# Nanobody mutations against MoaD

The target is the molybdenum cofactor biosynthesis protein MoaD from Halorhodospira halochloris. Its site combines strands and loops, with nonpolar side chains lying near acidic ones.

Target sequence: MSTTKEHIAVYIEFFGAFREYGTGVELSLESGCRAEQVKLALESTIGSGAANLLTHSVLADEEQILGPDWQLDKPAHLAILPPVSGG

Starting nanobody: QVQLVESGGGLVQAGDSLRLSCAASGRSISTWNLGWFRQALGKEREFVAVISSSGGSTYYTDSVKGRFTISRDNAKNTVYLQMNSLKPEDTAVYYCARLGVFNPNYAYDESSYDYWGQGTQVTVSS

The predicted pose of the binder on its target:
């Protein structure tokens, strides 16, 4: 069986406070990336000024928040969601 | 560009029914979670209802449970809010918007929604 590393398209939509950085961004990331690695790549793209916000934010698809065992294995359309304030 | 547009509002009497529509242009809503908020004069905008992209799951605020039903018709690219047994307290501008993730920790918070429509006025007189 032959495997090669591949880069997979990930589109990330920006919600809440992330809207100051635009509506979203497309990243090209290695197969097997976990959610925390995607957040680090996002930080590299939008700037270190977002580091604290990203630390307290979650990645999700339409159905669920991505957990620690999620891995990038196919093109993905995700949301980055800042912490919910008050309540 | 994507545009959500609400319609179906009006002036009605207490006890009447109305159906609100939220229609999308420019993109299919088949993968979107869509919800309704309302804002009464002088109040903060509040969550009313939300439906998952599949249509299989819904949440409602307590004050509308049993009276309001959210539904979707992906063929018409539209979400509906059927409002029965209307009360004066339901008077508000009703907005539809897309929820980023269908999860109760986010579903009630307007900052988790985007593509807000312009709103449609519902006025319920006694």
């Amino acid at each position: 069986m032959s495997t090669t590393k591949e880069h997979i398209a990930v589109y990330i939509e920006f919600f809440g406070a992330f809207r100051e950085y635009g509506t979203g961004v497309e990243l090209s990331l290695e197969s097997g990336c976990r959610a925390e690695q995607v957040k680090l790549a996002l930080e590299s793209t939008i700037g270190s000024g977002a580091a604290n916000l990203l630390t307290h934010s979650v990645l999700a698809d339409e159905e669920q928040i991505l957990g620690p065992d999620w891995q990038l294995d196919k093109p993905a359309h995700l949301a980055i969601l800042p912490p919910v304030s008050g309540g | 560009q994507v545009q959500l547009v609400e319609s179906g509002g009006g002036l009605v009497q207490a006890g009447d029914s109305l159906r609100l529509s939220c229609a999308a242009s420019g993109r299919s809503i088949s993968t979107w979670n869509l919800g309704w908020f309302r804002q009464a004069l002088g109040k903060e905008r509040e969550f009313v209802a939300v439906i998952s992209s599949s249509g299989g799951s819904t949440y409602y605020t307590d004050s509308v449970k049993g009276r309001f039903t959210i539904s979707r018709d992906n063929a018409k690219n539209t979400v509906y809010l059927q409002m029965n047994s209307l009360k004066p307290e339901d008077t508000a501008v009703y907005y539809c918007a897309r929820l980023g993730v269908f999860n109760p920790n986010y579903a009630y918070d307007e900052s988790s929604y985007d593509y807000w429509g312009q709103g449609t006025q519902v006025t319920v007189s006694s």

Numbering is sequential along each chain, not an antibody scheme. All structures and outcomes are computed: a predicted interface score judges each step, with no experiment. Each step mutates the template, the best nanobody so far, initially the starting one. Mutations lie in CDR3 unless noted.

## Step 1: Y106R/D114E

Problem: What happens with arginine at 106 and a longer acid at 114?

Solution: The variant ranks lower, with no reliable pose. In the template, Tyr106 rests on target Val58, Ile65, Leu81 and Val84, a nonpolar patch probably unsuited to a charge. Asp114 forms a salt bridge with target Arg19 but sits near the like-charged Glu13.

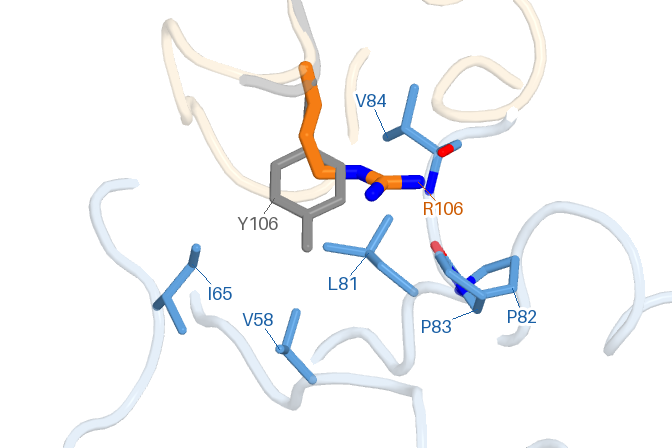
Y106R overlaid on the template pose near Val58, Ile65, Leu81 and Val84, with the old side chain gray, the new orange and target residues blue. These views use one predicted model apiece and draw its polar contacts as dashes; only those that persist from model to model count as bonds in the text.

## Step 2: G100S/S111I

Problem: Does trading glycine for serine, and serine for isoleucine, help?

Solution: Predicted binding is weaker, and the placement is uncertain. Gly100 grazes target Phe15, Asp61, Glu62 and Ala79. Ser111 shares a backbone hydrogen bond with target Gly16, which a branched side chain might disturb.

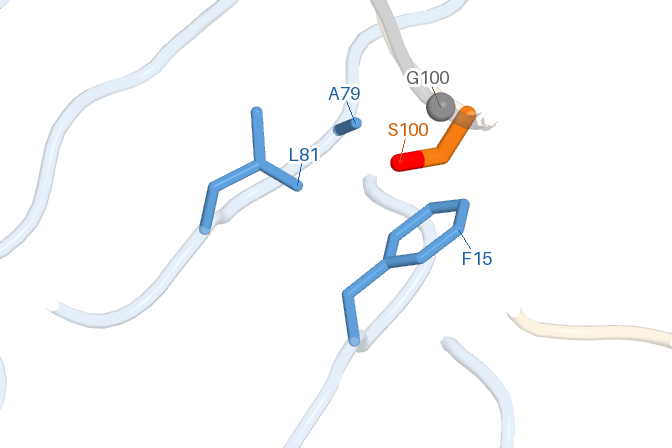
G100S overlaid on the template pose near target Phe15, Ala79 and Leu81.

## Step 3: G100L/V101I

Problem: How do two larger aliphatic neighbours fare?

Solution: They score below the template, without a dependable pose. Val101 already sits against target Ala60, Gln64 and Leu81, so enlarging both positions may crowd the loop.

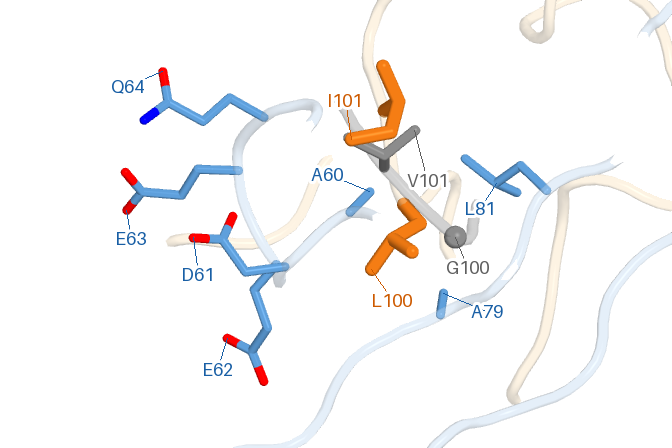
G100L/V101I with target Ala60, Glu62, Gln64 and Leu81.

## Step 4: F102L/Y113R

Problem: What follows from replacing two aromatic rings?

Solution: The pair is predicted to be harmful, and docking becomes uncertain. Phe102 bonds backbone to backbone with target Glu62, while Tyr113 only brushes target Phe15. Neither contact clearly explains the loss.

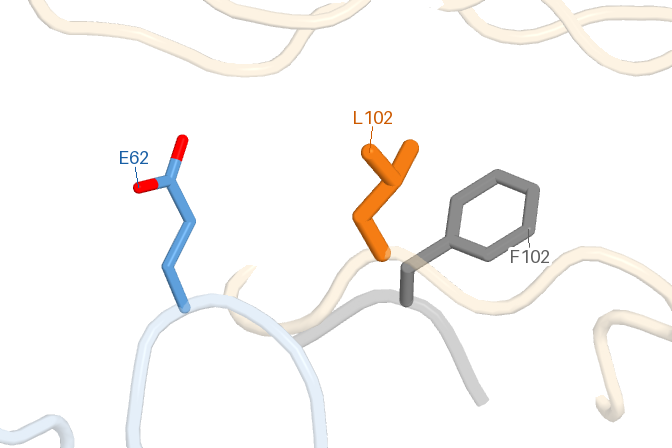
F102L beside target Glu62.

## Step 5: R27Y/N105Y

Problem: What do tyrosines at CDR1 position 27 and at 105 do?

Solution: This design is inferior by the score and has no trustworthy pose. The template's Arg27 has no steady partner and Asn105 just reaches target Val84, leaving the cause unclear.

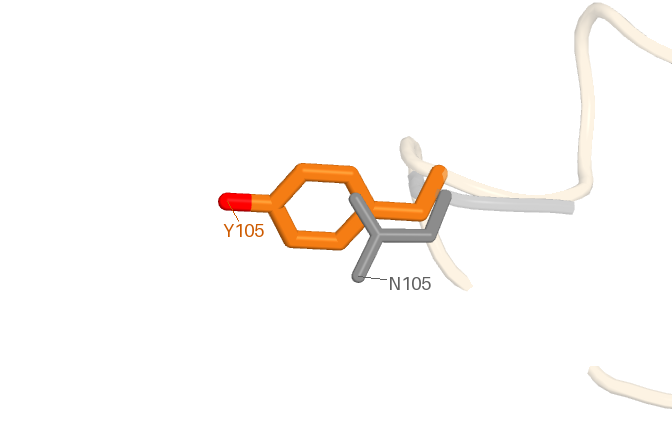
N105Y overlaid on the template pose, with no target residue close enough to draw.

## Step 6: N105Y/Y106V

Problem: What if tyrosine moves to 105, leaving valine at 106?

Solution: It ranks lower, with its position unresolved. Valine is nonpolar but probably too short to span the target patch from Val58 to Val84 as Tyr106 does. Tyr105 may also contribute.

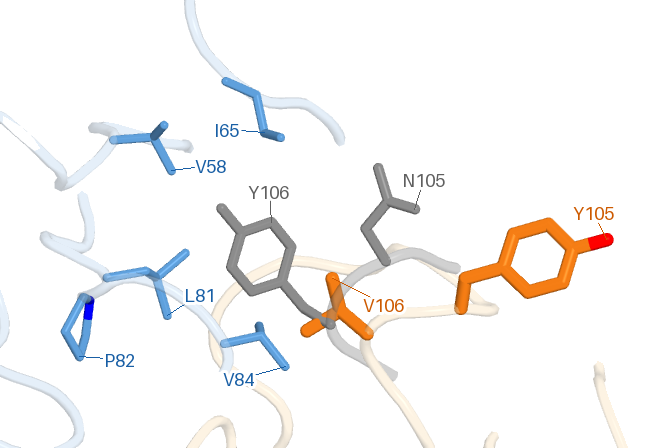
N105Y/Y106V overlaid on the template pose near target Val58, Ile65, Leu81 and Val84.

## Step 7: Y106F/S112D

Problem: How does removing the hydroxyl at 106 combine with an acid at 112?

Solution: Predicted binding is weaker, and no firm pose emerges. Phenylalanine preserves the ring, so suspicion falls on Asp112, which puts a charge where serine skims the target's nonpolar Phe15.

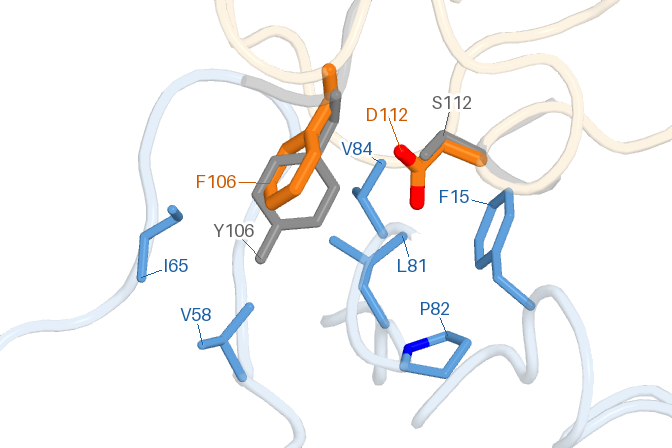
Y106F/S112D overlaid on the template pose near target Phe15, Ile65 and Leu81.

## Step 8: Y106R/D109Y

Problem: How does arginine at 106 fare alongside tyrosine at 109?

Solution: The variant scores below the template and cannot be placed reliably. Asp109 lies against target Val84, where a ring seems reasonable, but Arg106 again brings charge to the nonpolar patch.

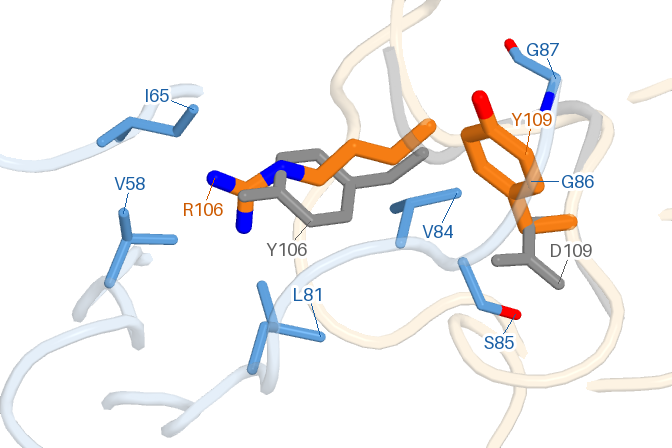
Y106R/D109Y overlaid on the template pose near target Ile65, Leu81, Val84 and Ser85.

## Step 9: P104E/S112N

Problem: What do glutamate at 104 and asparagine at 112 change?

Solution: They are predicted to be harmful, leaving the pose in doubt. Pro104 has no steady contact but may stiffen the loop. Asparagine may be too polar beside target Phe15.

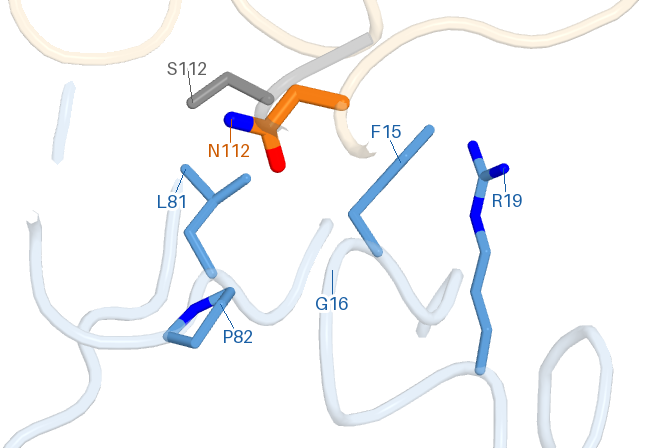
P104E/S112N, showing S112N with target Phe15, Gly16 and Arg19.

## Step 10: G100E/N105D

Problem: What is the effect of two added acids?

Solution: The design ranks lower and lacks a credible pose. Position 100 faces target Asp61 and Glu62, which could repel glutamate. Asp105 would find no charge partner in target Val84.

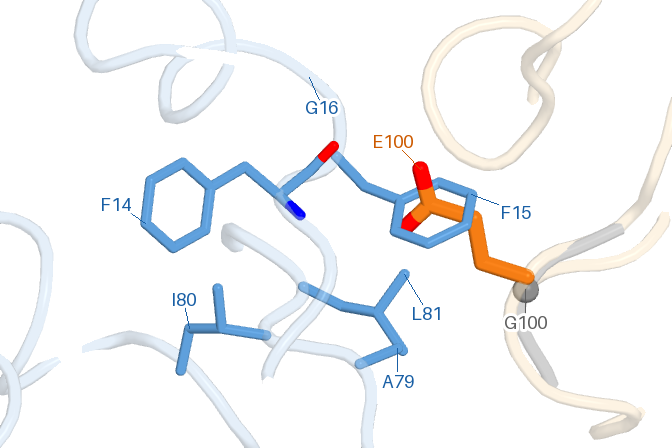
G100E overlaid on the template pose near target Phe15, Ala79 and Leu81.

## Step 11: V101I/S112N

Problem: How do these two mutations behave when paired?

Solution: The result is inferior by the score, with uncertain docking. Isoleucine may overfill the space by target Ala60 and Gln64, or asparagine may fit poorly near Phe15. Neither is tested alone.

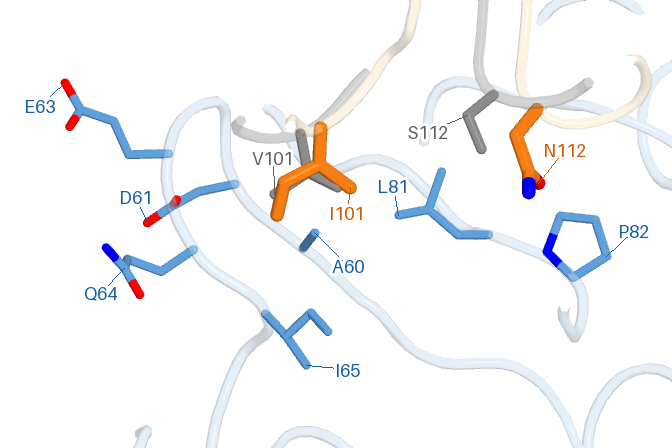
V101I/S112N with target Ala60, Gln64 and Leu81.

## Step 12: T31K/G100M

Problem: What about lysine at CDR1 position 31 and methionine at 100?

Solution: Predicted binding is weaker, without a settled pose. Thr31 lightly touches target Glu62, so lysine looks plausible there, and methionine could reach the surface Gly100 grazes. The contacts leave this result unexplained.

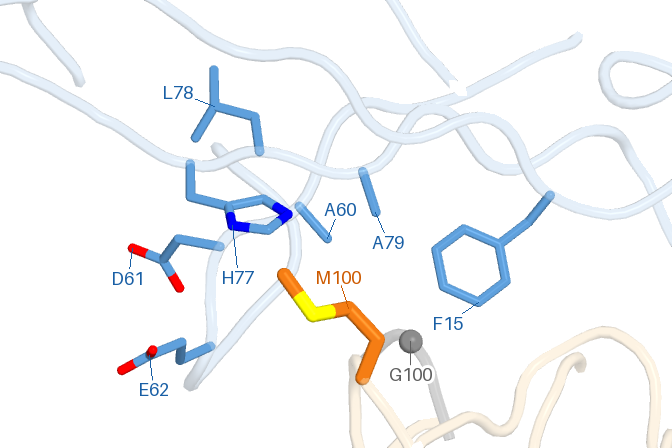
G100M with target Phe15, Glu62, His77 and Ala79.

## Step 13: N105D/Y106R

Problem: How do adjacent opposite charges fare?

Solution: They score below the template, and the pose is unreliable. Both face nonpolar target residues around Val84. All three Arg106 variants rank lower, suggesting that the ring matters.

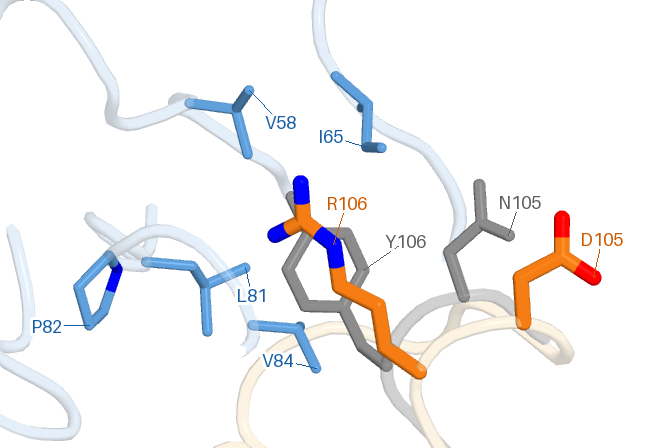
N105D/Y106R overlaid on the template pose near target Val58, Ile65, Leu81 and Val84.

## Step 14: G100F/S112T

Problem: What do phenylalanine at 100 and threonine at 112 do?

Solution: This variant ranks far higher and becomes the template. Where glycine makes only glancing contact, Phe100 nestles against target Phe15, Asp61, Glu62, His77, Leu78 and Ala79. Thr112 brushes Val84 as well as Phe15. The gain comes despite nanobody Asn33 and Phe102 losing their hydrogen bonds to target Glu62, and Val101 leaving target Leu81.

The flat ring probably fills this space better than serine, leucine, glutamate or methionine. Each came with a different second mutation, however, so the credit cannot be isolated.

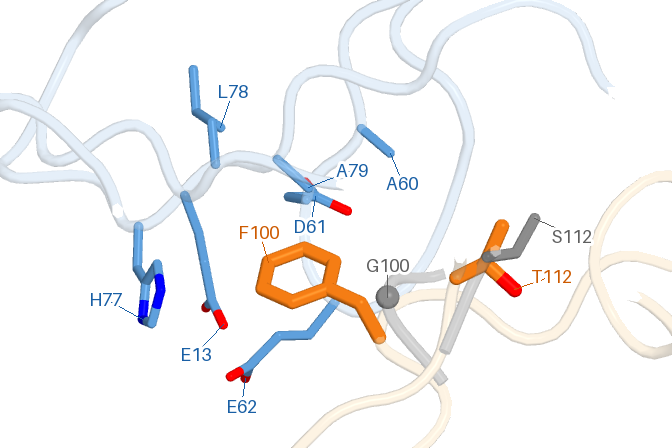
G100F/S112T with target Asp61, Glu62, His77, Leu78 and Ala79.

## Step 15: D109Y/D114S

Problem: What happens when tyrosine and serine replace two aspartates?

Solution: Predicted binding is stronger, and both mutations carry forward. Tyr109 keeps the contact with target Val84 and adds Ser85. Ser114 gives up close packing with target Phe15, only skimming it, Glu13 and Arg19, but removes the like charge beside Glu13. Either change may help. D109Y also appears in step 8, where Arg106 may have masked a benefit.

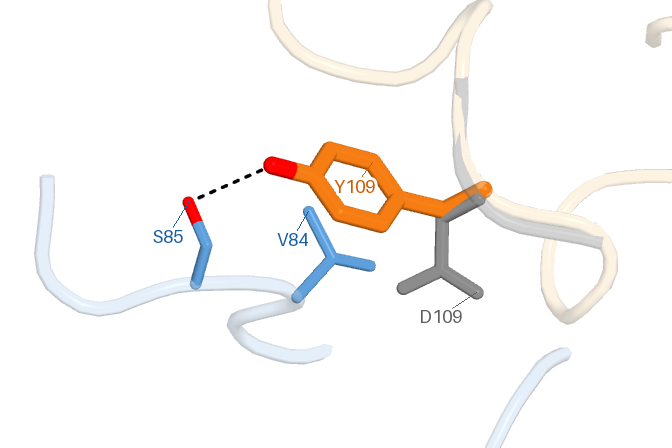
D109Y beside target Val84 and Ser85.

## Step 16: W32L/N105H

Problem: How do leucine at CDR1 position 32 and histidine at 105 fare?

Solution: The pair is superior by the score and joins the template. His105 sits against target Val84, which asparagine only grazes; its compact ring may fit better than tyrosine or aspartate, though those were tried on an earlier template. Position 32 has no steady contact before or after, but could act indirectly. Nanobody Arg27 gains a salt bridge to target Glu62, and Ser114 a hydrogen bond to target Glu13.

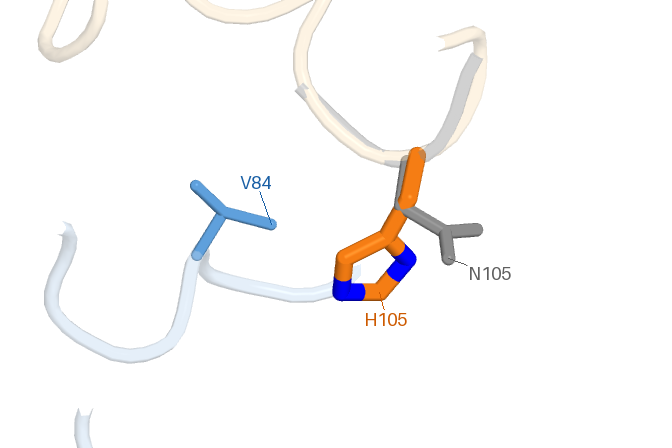
N105H beside target Val84.

## Step 17: Y106F/Y115V

Problem: What do phenylalanine at 106 and valine at 115 change?

Solution: They are predicted to be harmless, ranking about level, so the template stays. Phe106 retains target Ile65, Leu81 and Val84 and adds Val58. Val115 loses tyrosine's faint contacts with target Glu13 and His77, while nanobody Thr112 gains target Leu81. The hydroxyl at 106 seems dispensable, which points toward Asp112 in step 7, although the templates differ.

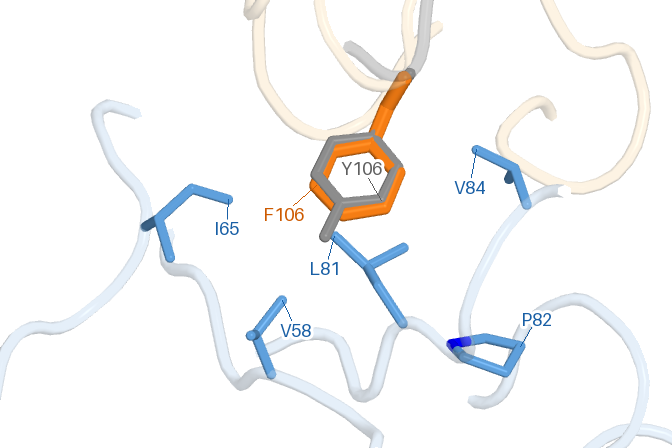
Y106F with target Val58, Ile65, Leu81 and Val84.

## What MoaD wants from a binder

The best design carries W32L/G100F/N105H/D109Y/S112T/D114S. It ranks far higher than the start, with a confidently predicted interface.

Final nanobody: QVQLVESGGGLVQAGDSLRLSCAASGRSISTLNLGWFRQALGKEREFVAVISSSGGSTYYTDSVKGRFTISRDNAKNTVYLQMNSLKPEDTAVYYCARLFVFNPHYAYYESTYSYWGQGTQVTVSS

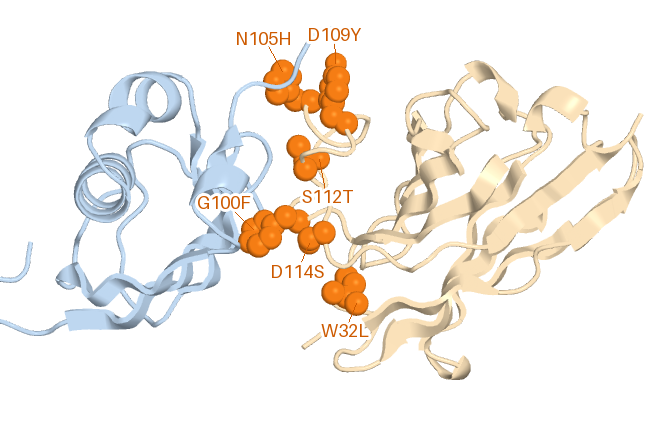
The final complex, with the target pale blue, the nanobody pale orange and changed side chains as orange spheres.

The predictions favor rings on the target's nonpolar surfaces: Phe100 against Phe15, His77, Leu78 and Ala79; tyrosine or phenylalanine at 106 against Ile65, Leu81 and Val84; and His105 and Tyr109 around Val84. Nanobody Val101 adds a compact contact with target Ala60 and Gln64.

For the target's acids, they favor positive or neutral polar partners: Arg27 and Arg98 for Glu62, and Arg98 and Ser114 for Glu13. Backbone hydrogen bonds link nanobody Ser111 to target Gly16 and Arg19, and Tyr113 to Arg19. Position 112 appears to suit serine or threonine.

They disfavor arginine or valine at 106, isoleucine at 101, aspartate or asparagine at 112, and acids at 100, 105 or 114. Because every mutation is tested in a pair, these preferences remain inferences.